Designing a minibinder against a Periweissella transcriptional repressor

The target is a transcriptional repressor from Periweissella, possibly a single domain of it.

Target sequence: MNLNNEIDVDQAVQIMKKGGLKATKQRLALLELLFVNKDFYQTLADLTKQMRVQFAKMSNETVYRNIKELEQLQIVETRLFDNGIRAKFQCDFNNTKHAHFICETCGRIIEIQQPDISPILAQLPGYIIEQEHFELIGKCAVCQAK

Starting binder sequence: EVDAAFLEDIARSYPFSRRARQMLRQAIRFLRRNARTMDRGDFNEIVRFLLLEVYFELDGPDSPEAAAIFRELIQ

Every structure and binding outcome here is a computed prediction, with no laboratory measurement behind it.

1. What's the binding verdict on E1G with F56D? Prediction: unfavorable, with far weaker binding than the starting design. The binder's Glu1 lies in a loop with no steady target contact, while Phe56, in its third helix, rests against the target's Glu61, Tyr64 and Arg65. The mutant yields no reliable model of the complex. Losing that aromatic surface may matter, but the two substitutions cannot be separated, and the starting design remains the parent sequence.

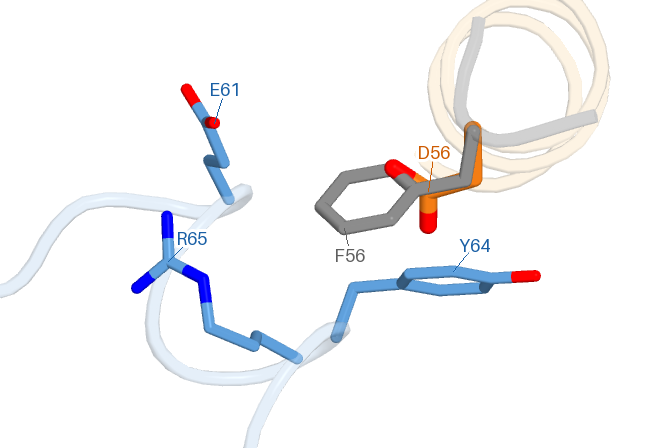
F56D, overlaid on the parent's pose beside target Glu61, Tyr64 and Arg65, with the old side chain gray, the new one orange and target residues blue. Dashes in these pictures mark polar contacts in a single prediction; only those that persist from model to model count as bonds in the text.

2. How does the E53Y, R71L mutant stack up against the parent sequence on binding? Prediction: behind it. In the parent, Glu53 of the third helix lies against the target's Tyr64 and Ile85, and Arg71 of the fourth forms a salt bridge with the target's Glu61. Leucine cannot keep that charge pair, and tyrosine adds a bulky ring. Either could be responsible, and the mutant's placement is too uncertain to say more.

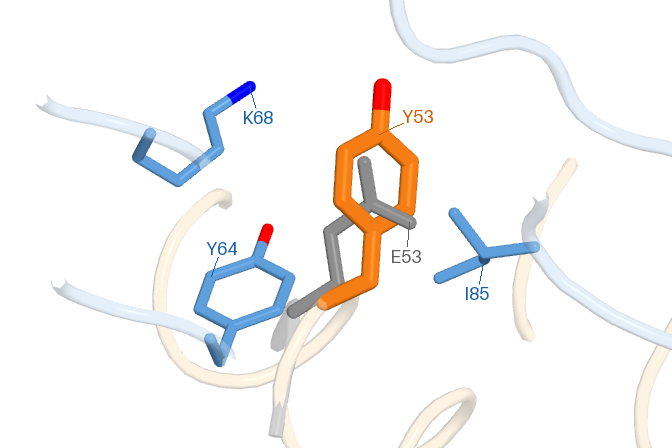
E53Y beside target Tyr64, Lys68 and Ile85.

3. Is binding to the target worse or better with R48S? Prediction: better. Arg48, in the binder's third helix, only grazes the target's Asn60, whereas serine hydrogen-bonds to it. A short polar side chain seems better placed to meet this amide than a long, flexible one. Elsewhere, binder Gln26 gains a hydrogen bond to the backbone of target Phe81, binder Asp42 pairs with target Lys49, and binder Leu50 meets target Asn83, although binder Glu45 leaves target Ala45. R48S enters the parent sequence.

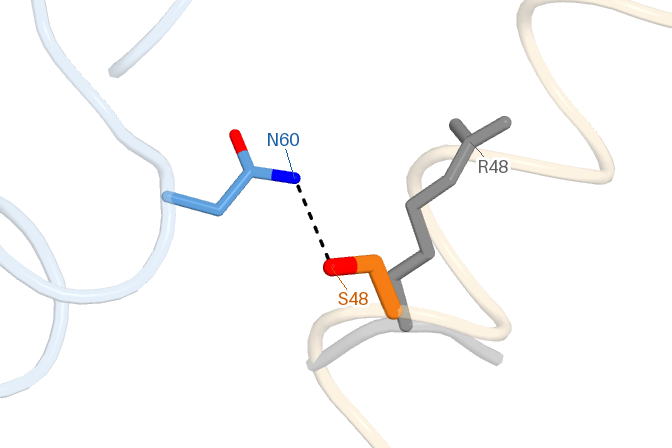
R48S beside target Asn60.

4. Claim: the L52A mutant is a better binder than the parent sequence. Agree or disagree? Prediction: disagree; it binds far worse. The binder's Leu52 reaches from the third helix to Asn60, Glu61 and Tyr64 on a target helix. With alanine there, no dependable binding arrangement emerges. Since this is the only substitution, the leucine appears to supply essential nonpolar packing that a methyl group cannot.

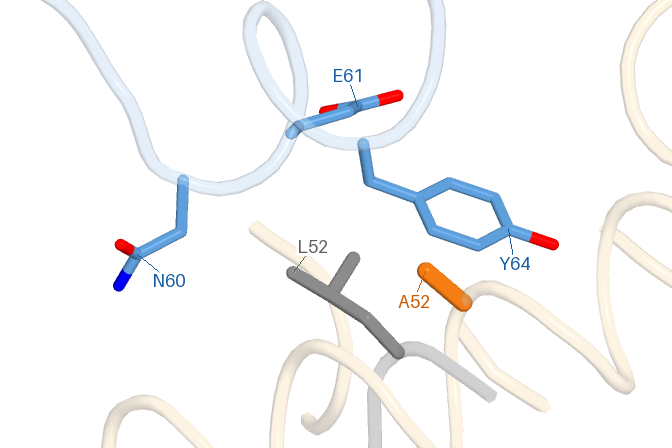
L52A beside target Asn60, Glu61 and Tyr64.

5. What's the binding verdict on Q26V with F56D? Prediction: favorable, with stronger binding. In the binder's second helix, Gln26 touches the target's Leu80 and hydrogen-bonds to the backbone of Phe81 and Asp82; valine gives up those bonds and nestles against Leu80 and Asp82. Binder Asp56 contacts fewer residues than phenylalanine did, but both touches and hydrogen-bonds to target Tyr64. Binder Leu50 loses target Asn83. Neither substitution can take sole credit, though F56D is evidently acceptable in this setting, unlike in mutant 1. Both join the parent sequence.

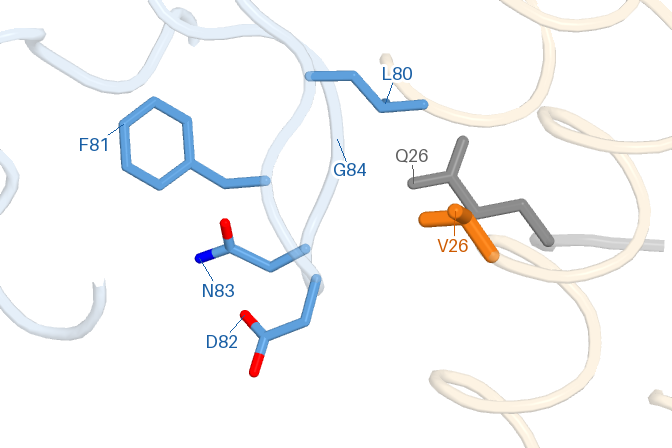
Q26V beside target Leu80, Phe81, Asp82, Asn83 and Gly84.

6. How does the D56V mutant stack up against the parent sequence on binding? Prediction: far behind it. Valine still touches the target's Tyr64 but cannot hydrogen-bond to it, and the binder's Phe49 also loses contact with that ring. Valine may fall between two workable options, offering neither aspartate's polar bond nor the broad surface of the original phenylalanine.

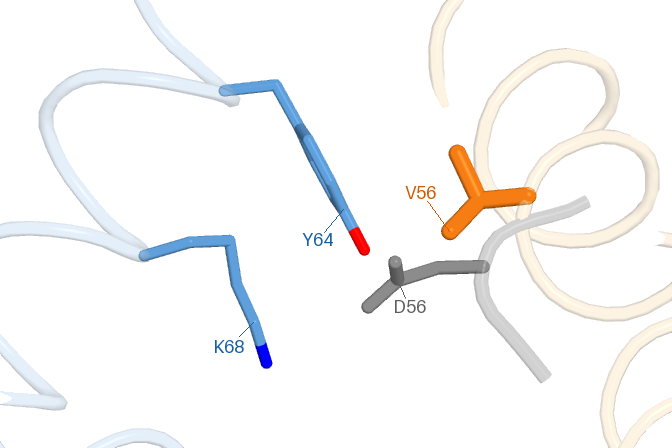
D56V beside target Tyr64 and Lys68.

7. Is binding worse or better with F49Y and D56V together? Prediction: much worse. Phe49, in the binder's third helix, sits among the target's Leu44, Ala45, Thr48, Asn60 and Tyr64, and tyrosine adds a hydroxyl to this ring. No trustworthy complex is obtained. D56V already carries a large predicted penalty alone, so this shows only that Tyr49 does not rescue it.

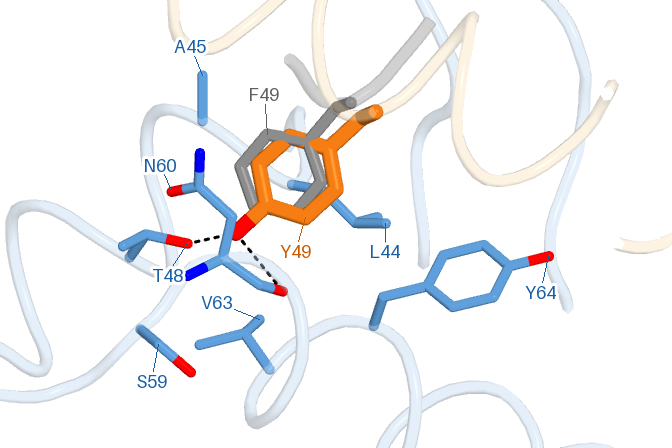
F49Y beside target Leu44, Ala45, Thr48, Ser59, Asn60, Val63 and Tyr64.

8. Claim: the E53A mutant is a better binder than the parent sequence. Agree or disagree? Prediction: disagree; it's about equal. The binder's Glu53 touches the target's Tyr64, Gly84 and Ile85 and hydrogen-bonds to the Ile85 backbone. Alanine keeps only the packing against Ile85. Meanwhile, binder Arg29 gains a salt bridge to target Asp82, and binder Leu50 reaches Ile85, which may offset the losses. Glutamate looks dispensable, but the parent sequence stays as it is.

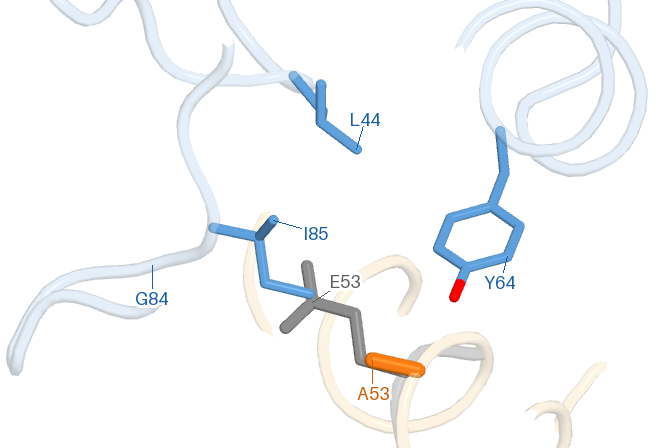
E53A beside target Leu44, Tyr64, Gly84 and Ile85.

9. What's the binding verdict on Q22K with F49W? Prediction: unfavorable, with much weaker binding. Gln22, in the binder's second helix, leans on the target's Leu80, so lysine brings a charge near a nonpolar side chain. Tryptophan puts a larger ring system into the pocket that holds binder Phe49. Crowding there is plausible, but the mutant cannot be positioned with confidence, and neither substitution is tested alone.

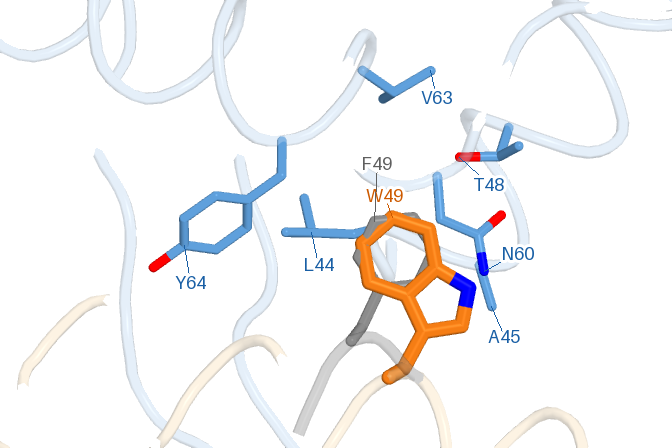
F49W beside target Leu44, Ala45, Thr48, Asn60, Val63 and Tyr64.

10. How does the L50Y, L52T mutant stack up against the parent sequence on binding? Prediction: far behind it. Leu50, in the binder's third helix, just brushes the target's loop residues Asn83 and Gly84, and tyrosine would need more room there. Threonine at binder position 52 is shorter and more polar than the leucine that covers target Asn60, Glu61 and Tyr64. No convincing complex results. Given L52A, losing Leu52 could be enough, leaving the effect of Tyr50 unknown.

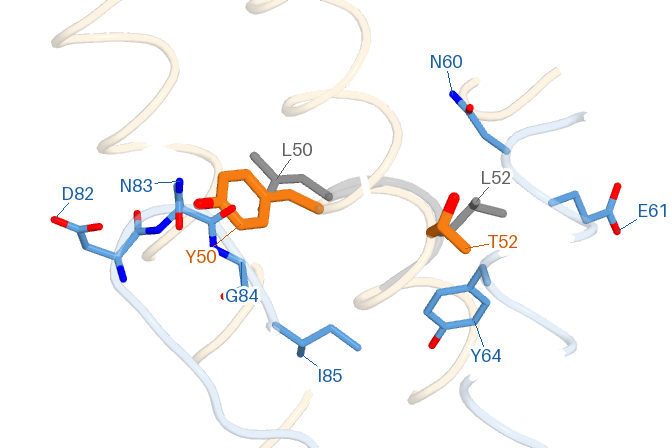
L52T and L50Y, overlaid on the parent's pose beside target Asn60, Glu61, Tyr64 and residues Asp82 to Ile85.

11. Is binding worse or better with L52F and E53T? Prediction: much worse. This time the binder's Leu52 gives way to a larger, rigid ring, while threonine replaces the Glu53 that reaches the target's Ile85 backbone. The model settles on no reliable arrangement. Position 52 may need leucine's shape as well as its nonpolar character, though threonine, which branches close to the backbone and suits helices poorly, could also contribute.

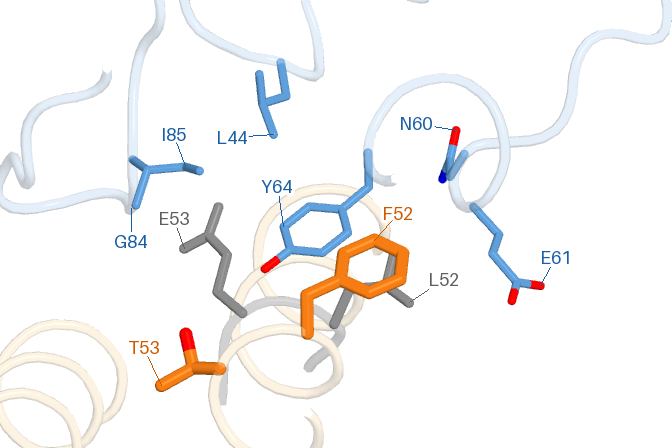
L52F and E53T, overlaid on the parent's pose beside target Leu44, Asn60, Glu61, Tyr64, Gly84 and Ile85.

12. Claim: the F49Y, E53A mutant is a better binder than the parent sequence. Agree or disagree? Prediction: disagree; it binds worse. Binder Tyr49 stays in the pocket, touching the target's Leu44, Ala45, Asn60, Val63 and Tyr64 and hydrogen-bonding to Thr48 and the Asn60 backbone. Binder Ala53 again touches only Ile85, and binder Arg29 pairs with target Asp82, while binder Gln22 loses target Leu80. Because E53A alone changes little, the comparison points to tyrosine. Its new hydrogen bonds may not repay the cost of stripping water from a hydroxyl and fitting it into the pocket.

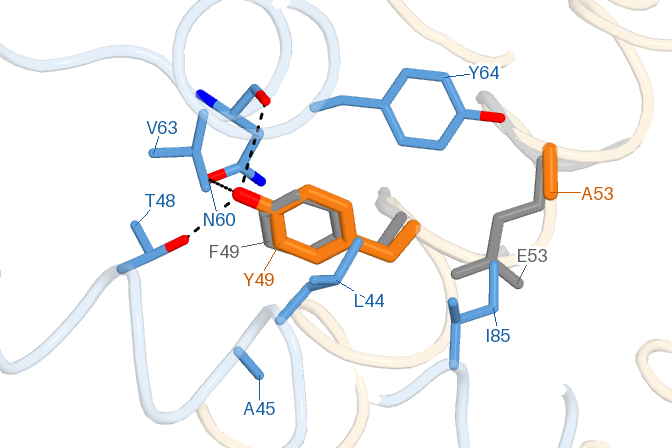
F49Y and E53A beside target Leu44, Ala45, Thr48, Asn60, Val63, Tyr64 and Ile85.

13. What's the binding verdict on R19Q with E53I? Prediction: unfavorable, with far weaker binding. Arg19, in the binder's second helix, makes only glancing contact with the target's Leu80. Isoleucine at binder position 53 places a branched, nonpolar group where glutamate met the target's Tyr64, Gly84 and Ile85. It may fit poorly, as suspected for threonine, but with no credible model of the complex, R19Q cannot be ruled out.

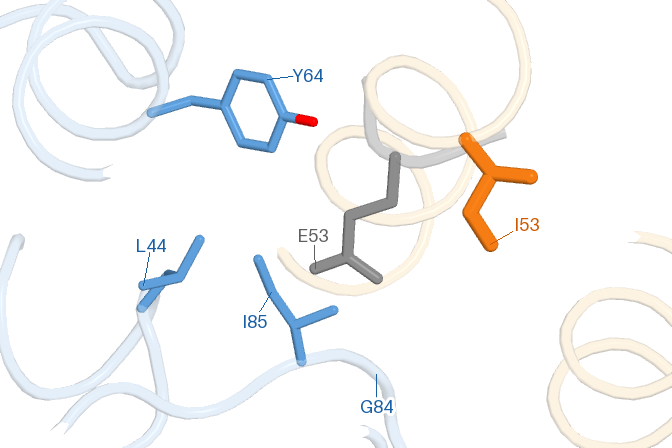
E53I, overlaid on the parent's pose beside target Leu44, Tyr64, Gly84 and Ile85.

14. How does the V26I mutant stack up against the parent sequence on binding? Prediction: roughly level. Like the binder's Val26, isoleucine packs against the target's Leu80, though it no longer contacts Asp82. Both side chains are branched and nonpolar, and the extra carbon seems to add nothing useful. The parent sequence keeps valine.

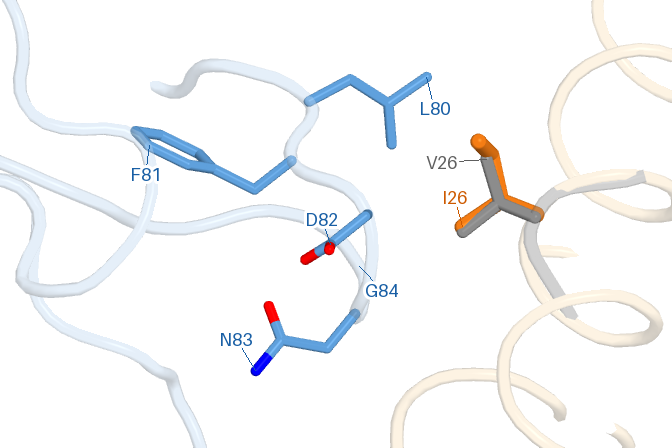
V26I beside target Leu80, Phe81, Asp82, Asn83 and Gly84.

15. Is binding worse or better with V26K? Prediction: worse. Binder Lys26 keeps the contact with the target's Leu80 and forms a salt bridge with Asp82, so the contacts alone do not explain the decline. One possibility is that this charge pair repays too little for restraining a long side chain and partly shielding its charge from water.

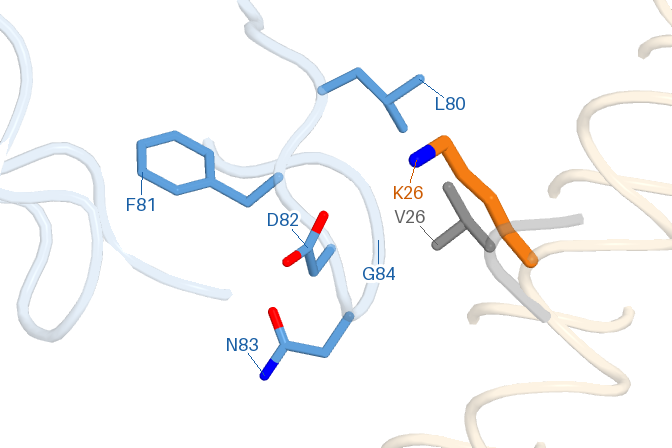
V26K beside target Leu80, Phe81, Asp82, Asn83 and Gly84.

16. Claim: the M23I, E53G mutant is a better binder than the parent sequence. Agree or disagree? Prediction: agree, it binds better. In the binder's second helix, Ile23 rests on the target's Leu80, as methionine did. Gly53 gives up glutamate's hydrogen bond and barely reaches the target's Tyr64 and Ile85, but binder Leu50 now packs against Gly84 and Ile85, and binder Arg29 pairs with target Asp82. Removing the side chain may let the target's loop settle closer. E53A makes similar contacts without a predicted gain, however, so Ile23 may matter too. Both substitutions enter the parent sequence.

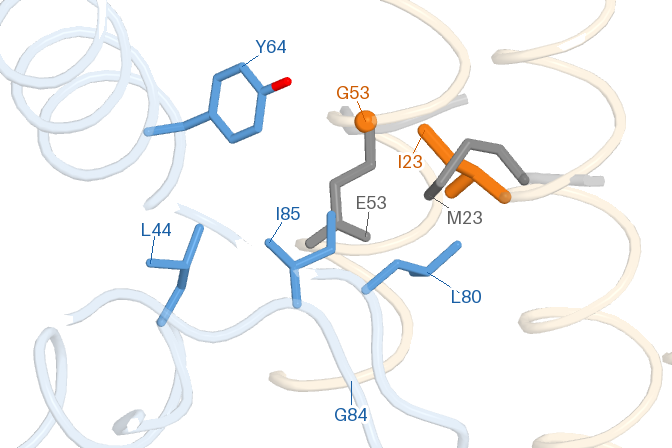
E53G and M23I beside target Leu44, Tyr64, Leu80, Gly84 and Ile85.

17. What's the binding verdict on F49Y with G53Y? Prediction: unfavorable, with much weaker binding. Binder Tyr49 again hydrogen-bonds to the target's Thr48 and the Asn60 backbone. Binder Tyr53 packs against target Tyr64 and Ile85, but binder Leu50 loses target Gly84. The ring at position 53 may hold that loop away, adding to the suspected cost of Tyr49, although their shares are unknown.

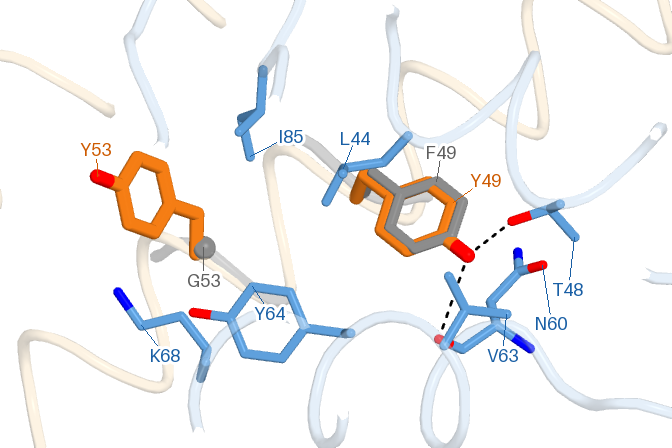
F49Y and G53Y beside target Leu44, Thr48, Asn60, Val63, Tyr64, Lys68 and Ile85.

18. How does the F30Y, S48N mutant stack up against the parent sequence on binding? Prediction: far behind it. Phe30, in the binder's second helix, lies against the target's Asn83, and binder Ser48 hydrogen-bonds to target Asn60. Both replacements are larger, and the mutant has no well-defined placement. Asparagine can form hydrogen bonds but may not match serine's geometry; the added hydroxyl at position 30 could equally be at fault.

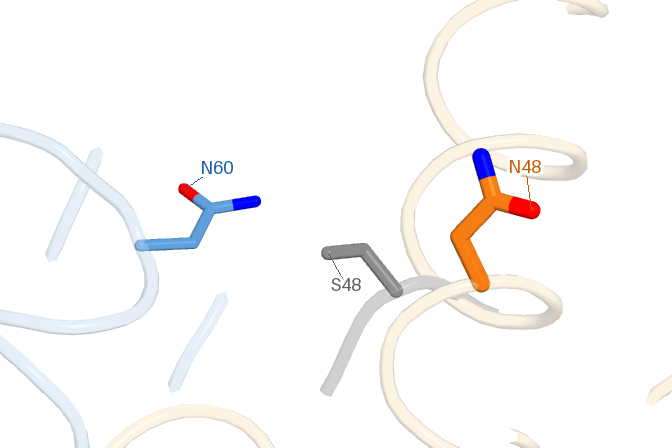
S48N, overlaid on the parent's pose beside target Asn60.

The best design overall is mutant 16, which carries M23I, Q26V, R48S, E53G and F56D. It is predicted to bind far better than the starting design, and its interface is modelled with confidence.

Final binder sequence: EVDAAFLEDIARSYPFSRRARQILRVAIRFLRRNARTMDRGDFNEIVSFLLLGVYDELDGPDSPEAAAIFRELIQ

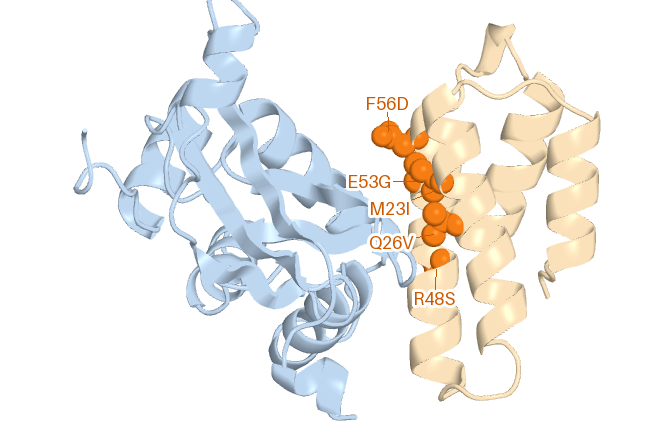
The whole final complex, with the target pale blue, the binder pale orange and the side chains that differ from the start as orange spheres.

Against this target, the predictions favor a nonpolar center on the binder's third helix. Phe49 fills the pocket formed by the target's Leu44, Ala45, Thr48, Asn60, Val63 and Tyr64, and Leu52 covers the target's Asn60, Glu61 and Tyr64. Beside them, short polar side chains do well: binder Ser48 bonds to target Asn60, and binder Asp56 to target Tyr64. Binder position 53 can be as small as alanine or glycine, with Leu50 meeting the target's Ile85.

On the binder's second helix, the predictions favor valine or isoleucine at position 26 against the target's Leu80, which binder Gln22 and Ile23 also touch, while Phe30 rests on the target's Asn83. The final model also has salt bridges from binder Arg29, Asp42 and Glu45 to target Asp82, Lys49 and Arg52, respectively, though none is tested directly.

The predictions argue most clearly against alanine at binder position 52, valine at 56, lysine at 26 and tyrosine at 49. Tryptophan at 49, other replacements for Leu52, asparagine at 48, and branched or aromatic residues at 53 are also suspect, but appear only alongside other substitutions. An added hydrogen bond or salt bridge is not enough by itself: in these models, a side chain must also suit the space and polarity of its site.